Substitutions in a nanobody against a mycobacterial FeoA-like protein

The target is a ferrous iron transporter FeoA-like domain-containing protein from Mycobacterium.

Target sequence: MADLAPGTGAQIVAFAPAISADVANRLRHLGFRPGIQVTKLRTAPLGDPSVYRLLGYDTCLRKNEAAQIEIADQHDRVLP

Starting nanobody, numbered sequentially along the chain: EVQLVESGGGLVQAGGSLRLSCVASGISISNNAMAWYRQPPGNERDWVATITDTGTFYADSVKGRFTVSRDNAKNTLYLQMNSLEPEDTATYYCWDFDAVIWGQGTLVTVSS

Predicted starting complex, target first:
């Protein structure tokens, strides 16, 4: 998810298998979980953190946190 | 108290089929996001498939061959593996996103 271009979205499919329990719990409590649509809005001027929109609200993630989220490419995703 | 226990692994010939089970205890899985991962010998653990209350997702390497499902009455997650290849040889783990726990793993060996 960290490499998502600003203004684009993706669907979450998994967390990285090496994710720590603390990071996984924090991301889950923020609403990051499989099946959720996320949009990357912008990145801070220094290149980190980035602002993501999900579930009708915005939150910030640092690159090392966002890298733990696996996403489906929009071109590869099968919509319901 | 909260546990995921995988079973159904074993030795199977290439082209064969196998169904893995992951029985949950201490939690209900009925609305949870659940996933299968695998760790090939000497390699890193990789994502295989995910099931949510609204859909399923698959890694490209298993699409069309593997099916993830669950039986809420038995509190059990399944992975149906068809058209198995030697590259599918790995220890298979189940994962509960909401409980943030791993199972112990079950070994699948696919012989050529």

All structures and effects described here are computed, and none rests on a binding measurement.

1. What does A33I in the nanobody's CDR1 do? Result: It is predicted to be tolerated, and the starting design remains the template. Alanine rests against target Pro34, and isoleucine also reaches target Arg33. However, binder Asp98 loses its salt bridge to that arginine, so gain and loss may cancel.

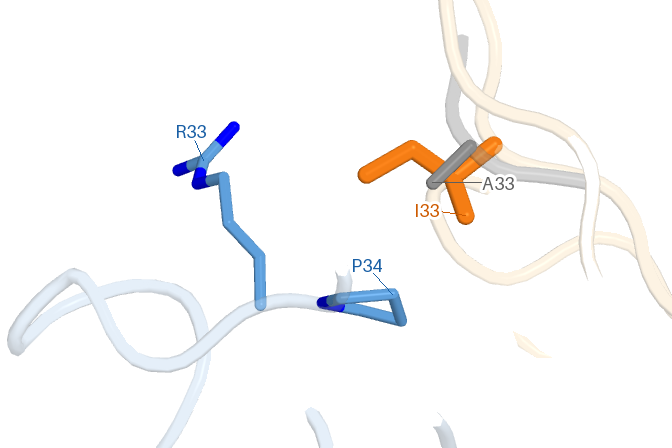
A33I beside target Arg33 and Pro34, with the old side chain gray, the new one orange and target residues blue. Each close-up shows one of several predicted models, with close polar atoms joined by dashes; the text counts only contacts that most of the models share.

2. How does T50G in CDR2 fare? Result: This substitution is predicted to be severely damaging. Binder Thr50 hydrogen-bonds to the backbone of target Val13 and lies against target Pro34. Glycine has no side chain for either job, which may be why the variant cannot be reliably placed on the target.

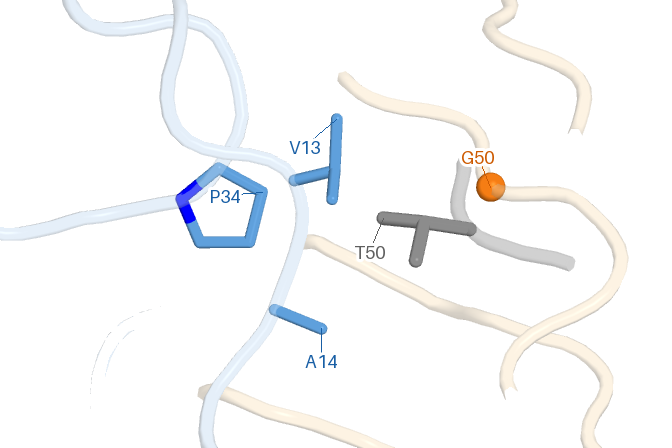
T50G with target Val13, Ala14 and Pro34.

3. What follows from F97V in CDR3? Result: The change is predicted to be highly damaging. The ring of binder Phe97 sits against target Phe15 and Pro34, whereas valine yields no convincing binding arrangement. Loss of nonpolar surface is a plausible cause.

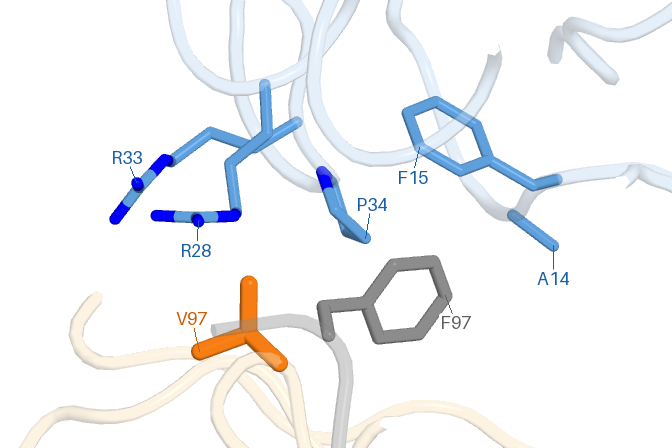
F97V overlaid on the template's pose, with target Ala14, Phe15, Arg28, Arg33 and Pro34.

4. And T50A in CDR2? Result: Alanine, too, is predicted to be severely damaging, again leaving the complex uncertain. Since alanine lacks glycine's unusual flexibility, the likelier shared problem is the loss of threonine's shape and of the hydroxyl that bonds to target Val13.

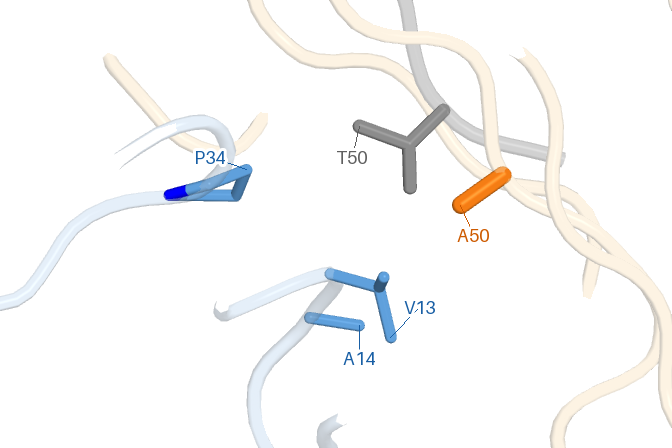
T50A with target Val13, Ala14 and Pro34.

5. What happens with G55W/F57W in CDR2? Result: The pair is predicted to be advantageous, and this variant becomes the template. Where glycine had no consistent contact, binder Trp55 lies against Arg77, Val78 and Leu79 in the target's C-terminal tail. Binder Trp57 keeps target Val13 and Gly35, trading Gln11 for Pro34 and Arg77. Binder Thr56 now hydrogen-bonds to the backbone of target Val78, and binder Thr50 gains packing against target Val13. The broad rings appear to draw the tail into the interface, though this variant cannot divide the credit.

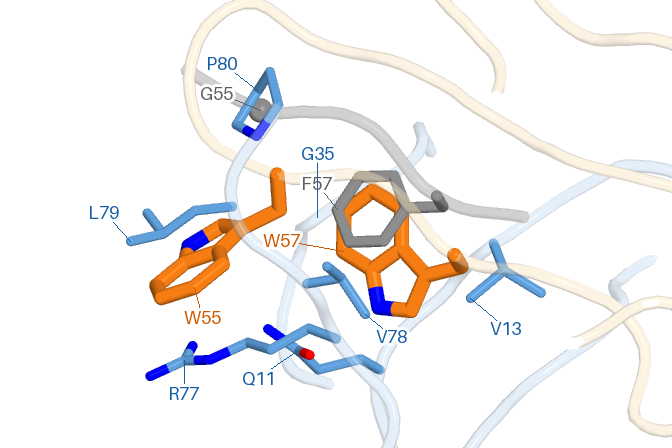
G55W/F57W with target Gln11, Val13, Gly35 and Arg77 to Pro80.

6. What about F97W/D98S in CDR3? Result: Together they are predicted to be damaging. Tryptophan extends beyond target Phe15 and Pro34 to Ala14, Arg28 and Arg33. Serine, however, gives up aspartate's salt bridge to target Arg33, and binder Val100 leaves target Ala21. Either substitution could be responsible.

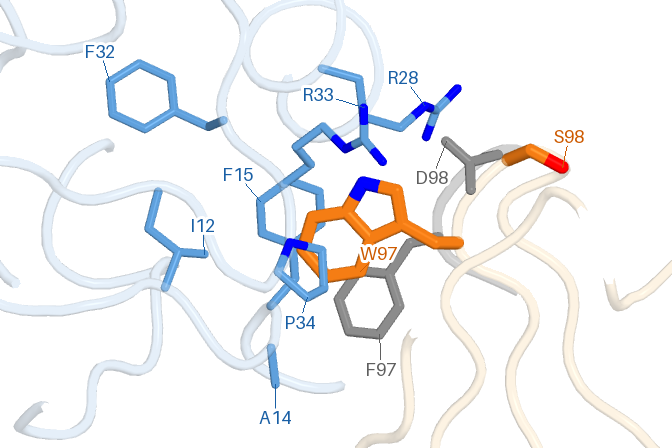
F97W/D98S with target residues including Phe15, Arg28, Arg33 and Pro34.

7. What is the effect of D53E in CDR2? Result: It is predicted to be tolerated, but is not kept. Either acid only grazes target Pro80, so length seems unimportant here. A new backbone hydrogen bond from binder Asn31 to target Arg33 brings no evident benefit.

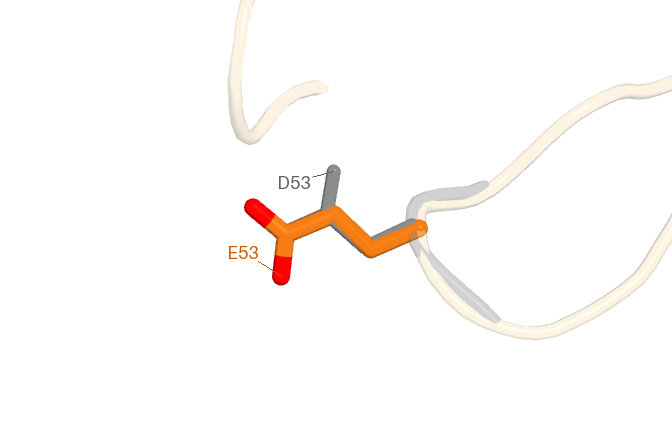
D53E, with no target residue near enough to draw.

8. How does W55P in CDR2 compare with the template? Result: Proline is predicted to be damaging. Tryptophan's packing against target Arg77, Val78 and Leu79 disappears, and binder Thr56 loses its hold on target Val78 and Pro80. Although binder Trp57 picks up target Gln11, the pairing with the tail seems to depend on binder Trp55.

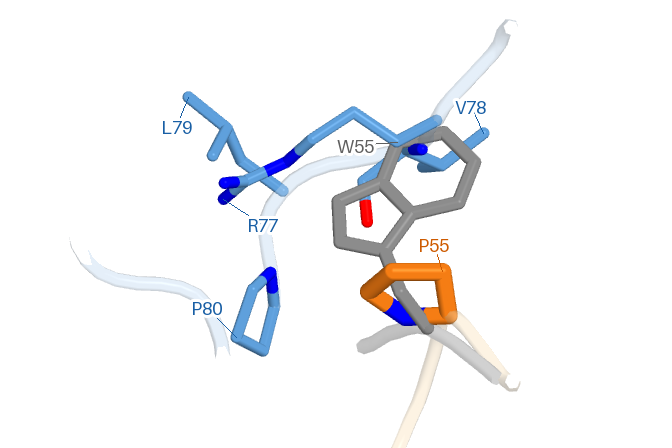
W55P with target Arg77 to Pro80.

9. What does F97L do in CDR3? Result: Leucine is predicted to be strongly damaging. It still meets target Phe15 and Pro34, and its backbone hydrogen-bonds to target Arg28, while binder Thr52 slips off target Pro34. These modest shifts do not explain so large an effect.

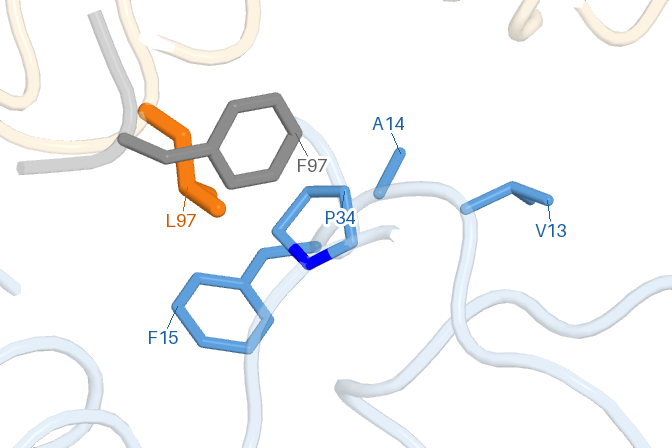
F97L with target Val13, Ala14, Phe15 and Pro34.

10. What comes of A33D in CDR1? Result: Aspartate is predicted to be advantageous and joins the template. It preserves alanine's contact with target Pro34 and adds a salt bridge to target Arg33. Isoleucine reached the same arginine without benefit, which suggests that complementary charge is what helps.

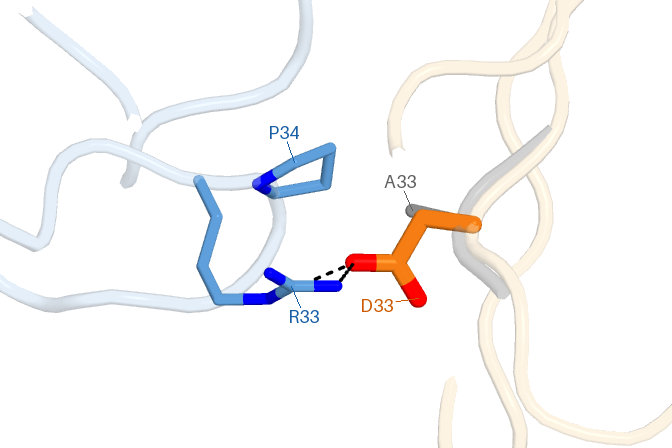
A33D with target Arg33 and Pro34.

11. How does F97Y in CDR3 turn out? Result: The added hydroxyl is predicted to be severely damaging. In this template, binder Phe97 touches target Phe15, Arg28, Phe32, Arg33 and Pro34, with a backbone hydrogen bond to Arg28. Tyrosine retains only the Phe15 and Pro34 contacts, perhaps because its polar tip is hard to accommodate.

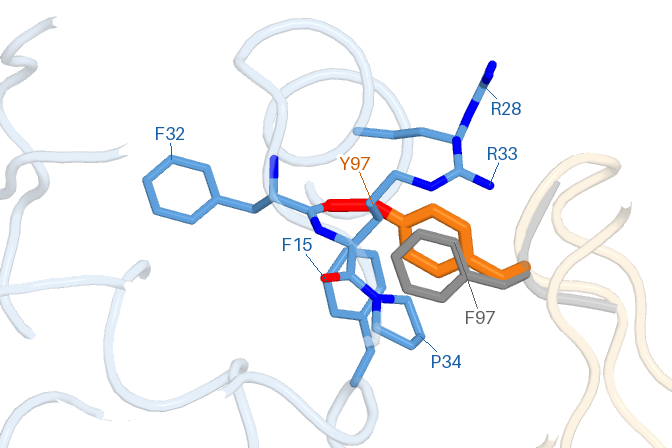
F97Y with target Phe15, Arg28, Phe32, Arg33 and Pro34.

12. And D98F, next along CDR3? Result: This variant is predicted to be damaging. Aspartate forms a salt bridge with target Arg33 and a backbone hydrogen bond to target Arg28. Phenylalanine merely brushes that Arg28, and binder Val100 stops packing against it. An acid apparently suits this positively charged patch better than a ring.

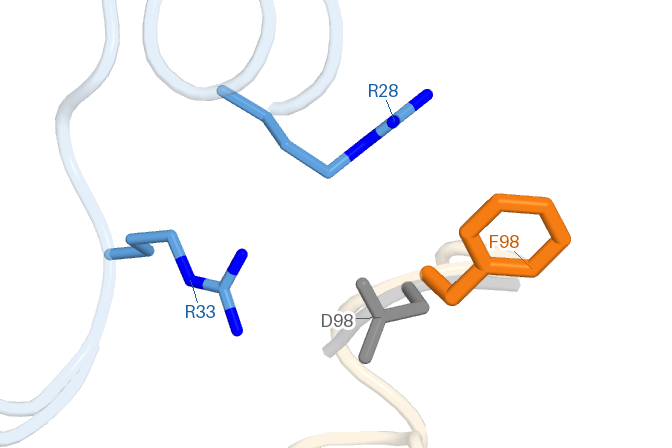
D98F with target Arg28 and Arg33.

13. What happens with T54I in CDR2? Result: Isoleucine is predicted to be damaging. Threonine only skims target Leu79 and Pro80, and isoleucine skims these and Val78. The contacts offer no clear explanation.

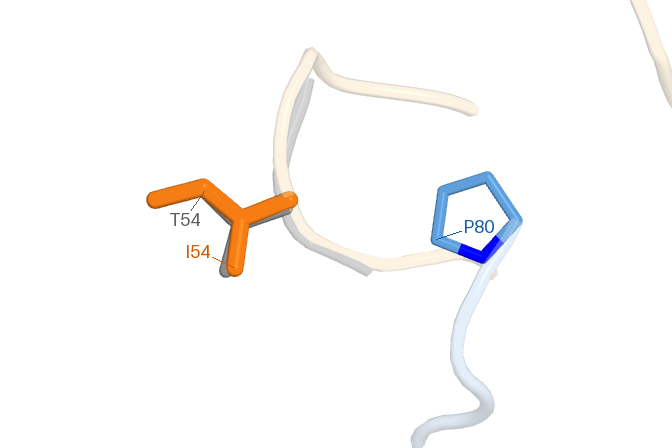
T54I with target Pro80.

14. What about T56A in CDR2? Result: The substitution is predicted to be advantageous and is carried forward. Threonine's side-chain hydrogen bond to target Val78 and its packing against target Pro80 are lost, but the backbone-to-backbone bond with Val78 survives. Binder Ile51 now meets target Pro80, so the smaller residue may let the tail settle more comfortably.

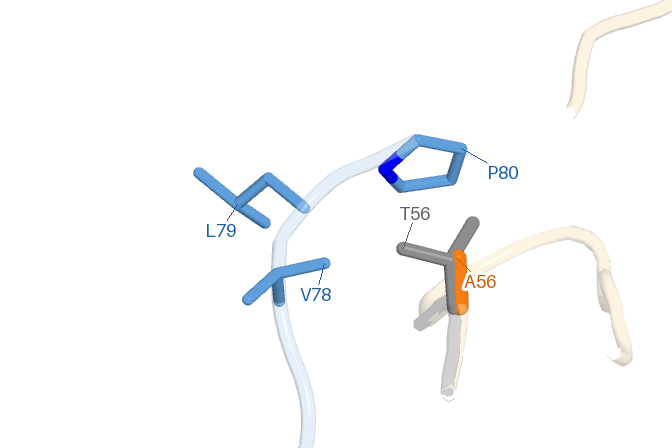
T56A with target Val78, Leu79 and Pro80.

15. How does D33S/F97Y, spanning CDR1 and CDR3, fare? Result: The combination is predicted to be highly damaging. Serine keeps target Pro34 but loses the salt bridge to target Arg33. Tyrosine hydrogen-bonds to the backbone of target Phe32, while binder Trp57 loses its bond to target Gln11 and its packing against Pro34. Given variant 11, tyrosine probably accounts for much of the harm.

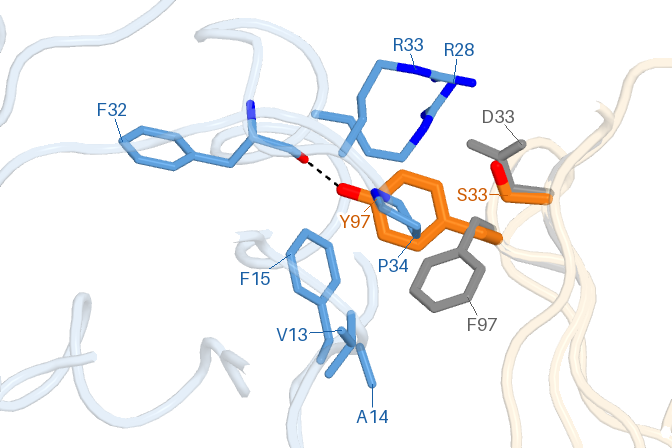
D33S/F97Y with target residues including Phe15, Arg28, Phe32, Arg33 and Pro34.

16. What follows from W95F/F97I in CDR3? Result: This pair is predicted to be tolerated, and the template stays unchanged. Binder position 95 loses its faint contact with target Phe15, while isoleucine keeps target Phe15 and Pro34. Among other shifts, binder Asp33 loses its salt bridge to target Arg33, and binder Asp98 gains one with target Arg28. Such rearrangements may compensate, but isoleucine alone is untested.

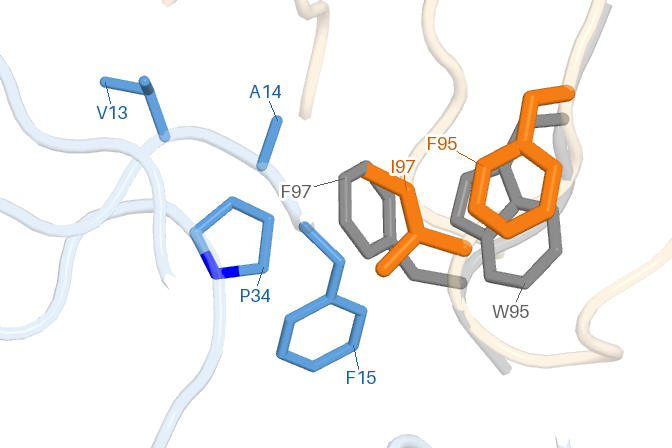
W95F/F97I with target Val13, Ala14, Phe15 and Pro34.

17. What does W55K do in CDR2? Result: Lysine is predicted to be damaging. It abandons the target's tail and only grazes target Gln11. Binder Ile51, Ala56 and Trp57 lose their contacts with target Pro80, Val78 and Arg77, respectively. As with proline, removing the broad ring seems to release the tail.

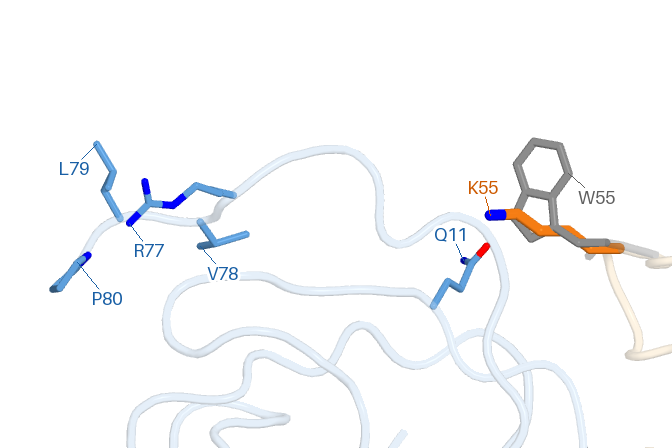
W55K with target Gln11 and Arg77 to Pro80.

18. What is the effect of F97D in CDR3? Result: An acid here is predicted to be severely damaging. It gains a salt bridge to target Arg28 but forfeits the ring's packing against target Ala14, Phe15 and Pro34. Binder Trp57, Asp98 and Val100 also lose contacts. A charge pair apparently cannot replace this nonpolar fit.

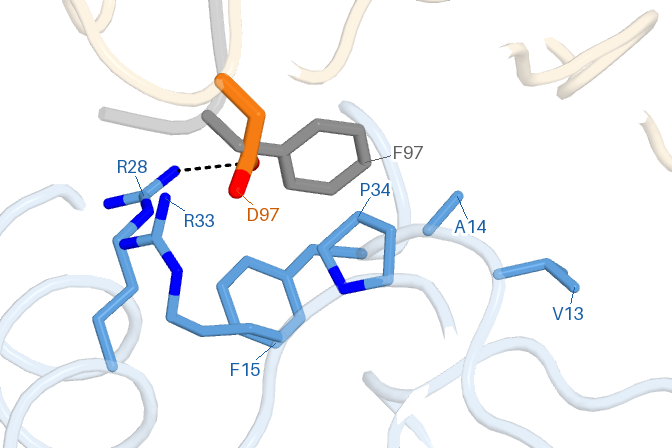
F97D with target residues including Ala14, Phe15, Arg28 and Pro34.

19. How does T50F/W55D in CDR2 turn out? Result: The pair is predicted to be strongly damaging, and no dependable complex emerges. It removes both the hydroxyl that bonds to target Val13 and the ring that lies against the target's tail. Both losses may contribute, but their shares cannot be separated.

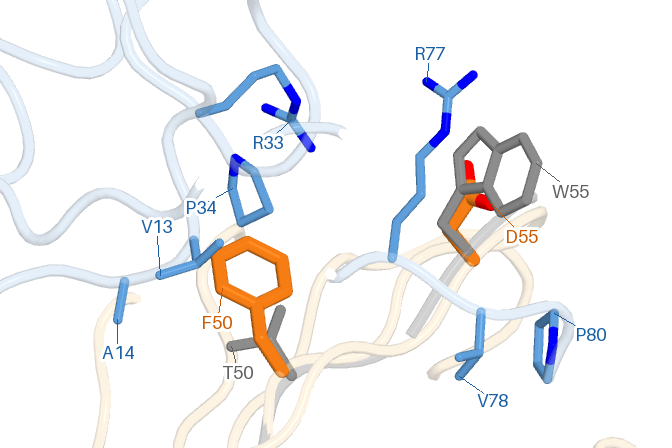
T50F/W55D overlaid on the template's pose, with target residues including Val13, Pro34, Arg77 and Val78.

The best design is variant 14, which carries A33D/G55W/T56A/F57W, a set predicted to be highly advantageous relative to the start.

Final sequence: EVQLVESGGGLVQAGGSLRLSCVASGISISNNDMAWYRQPPGNERDWVATITDTWAWYADSVKGRFTVSRDNAKNTLYLQMNSLEPEDTATYYCWDFDAVIWGQGTLVTVSS

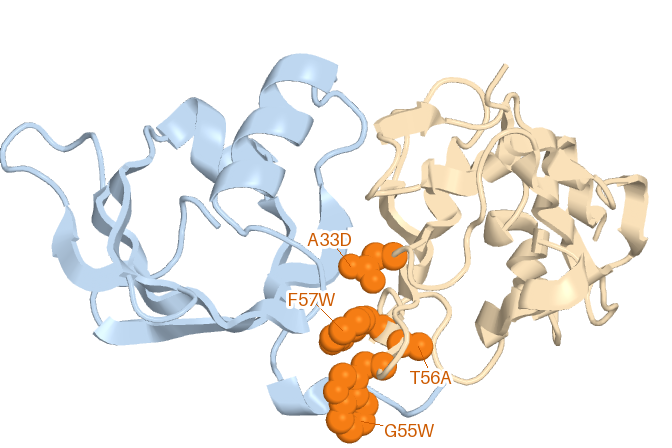
The final complex, with the target pale blue, the binder pale orange and side chains that differ from the start as orange spheres.

What, then, does this target want from a binder? The predictions favor a nonpolar core over target Val13, Ala14, Phe15 and Pro34, with binder Phe97 supplying a ring and binder Thr50 a small hydrogen-bonding side chain. Binder framework residues Tyr37, Arg45, Trp47 and Trp102, never varied here, add contacts along target Val13 to Pro17. Beside the core, aspartates at binder positions 33 and 98 are favored as partners for target Arg33. The target's tail is best served by tryptophans at binder positions 55 and 57, with a small alanine between them whose backbone pairs with target Val78.

The predictions argue against shrinking binder Thr50, replacing Trp55 with proline or lysine, exchanging Asp98 for a ring, or putting isoleucine at position 54. Binder Phe97 deserves particular care: every replacement tried alone is predicted to be severely damaging, and only isoleucine accompanied by W95F is tolerated.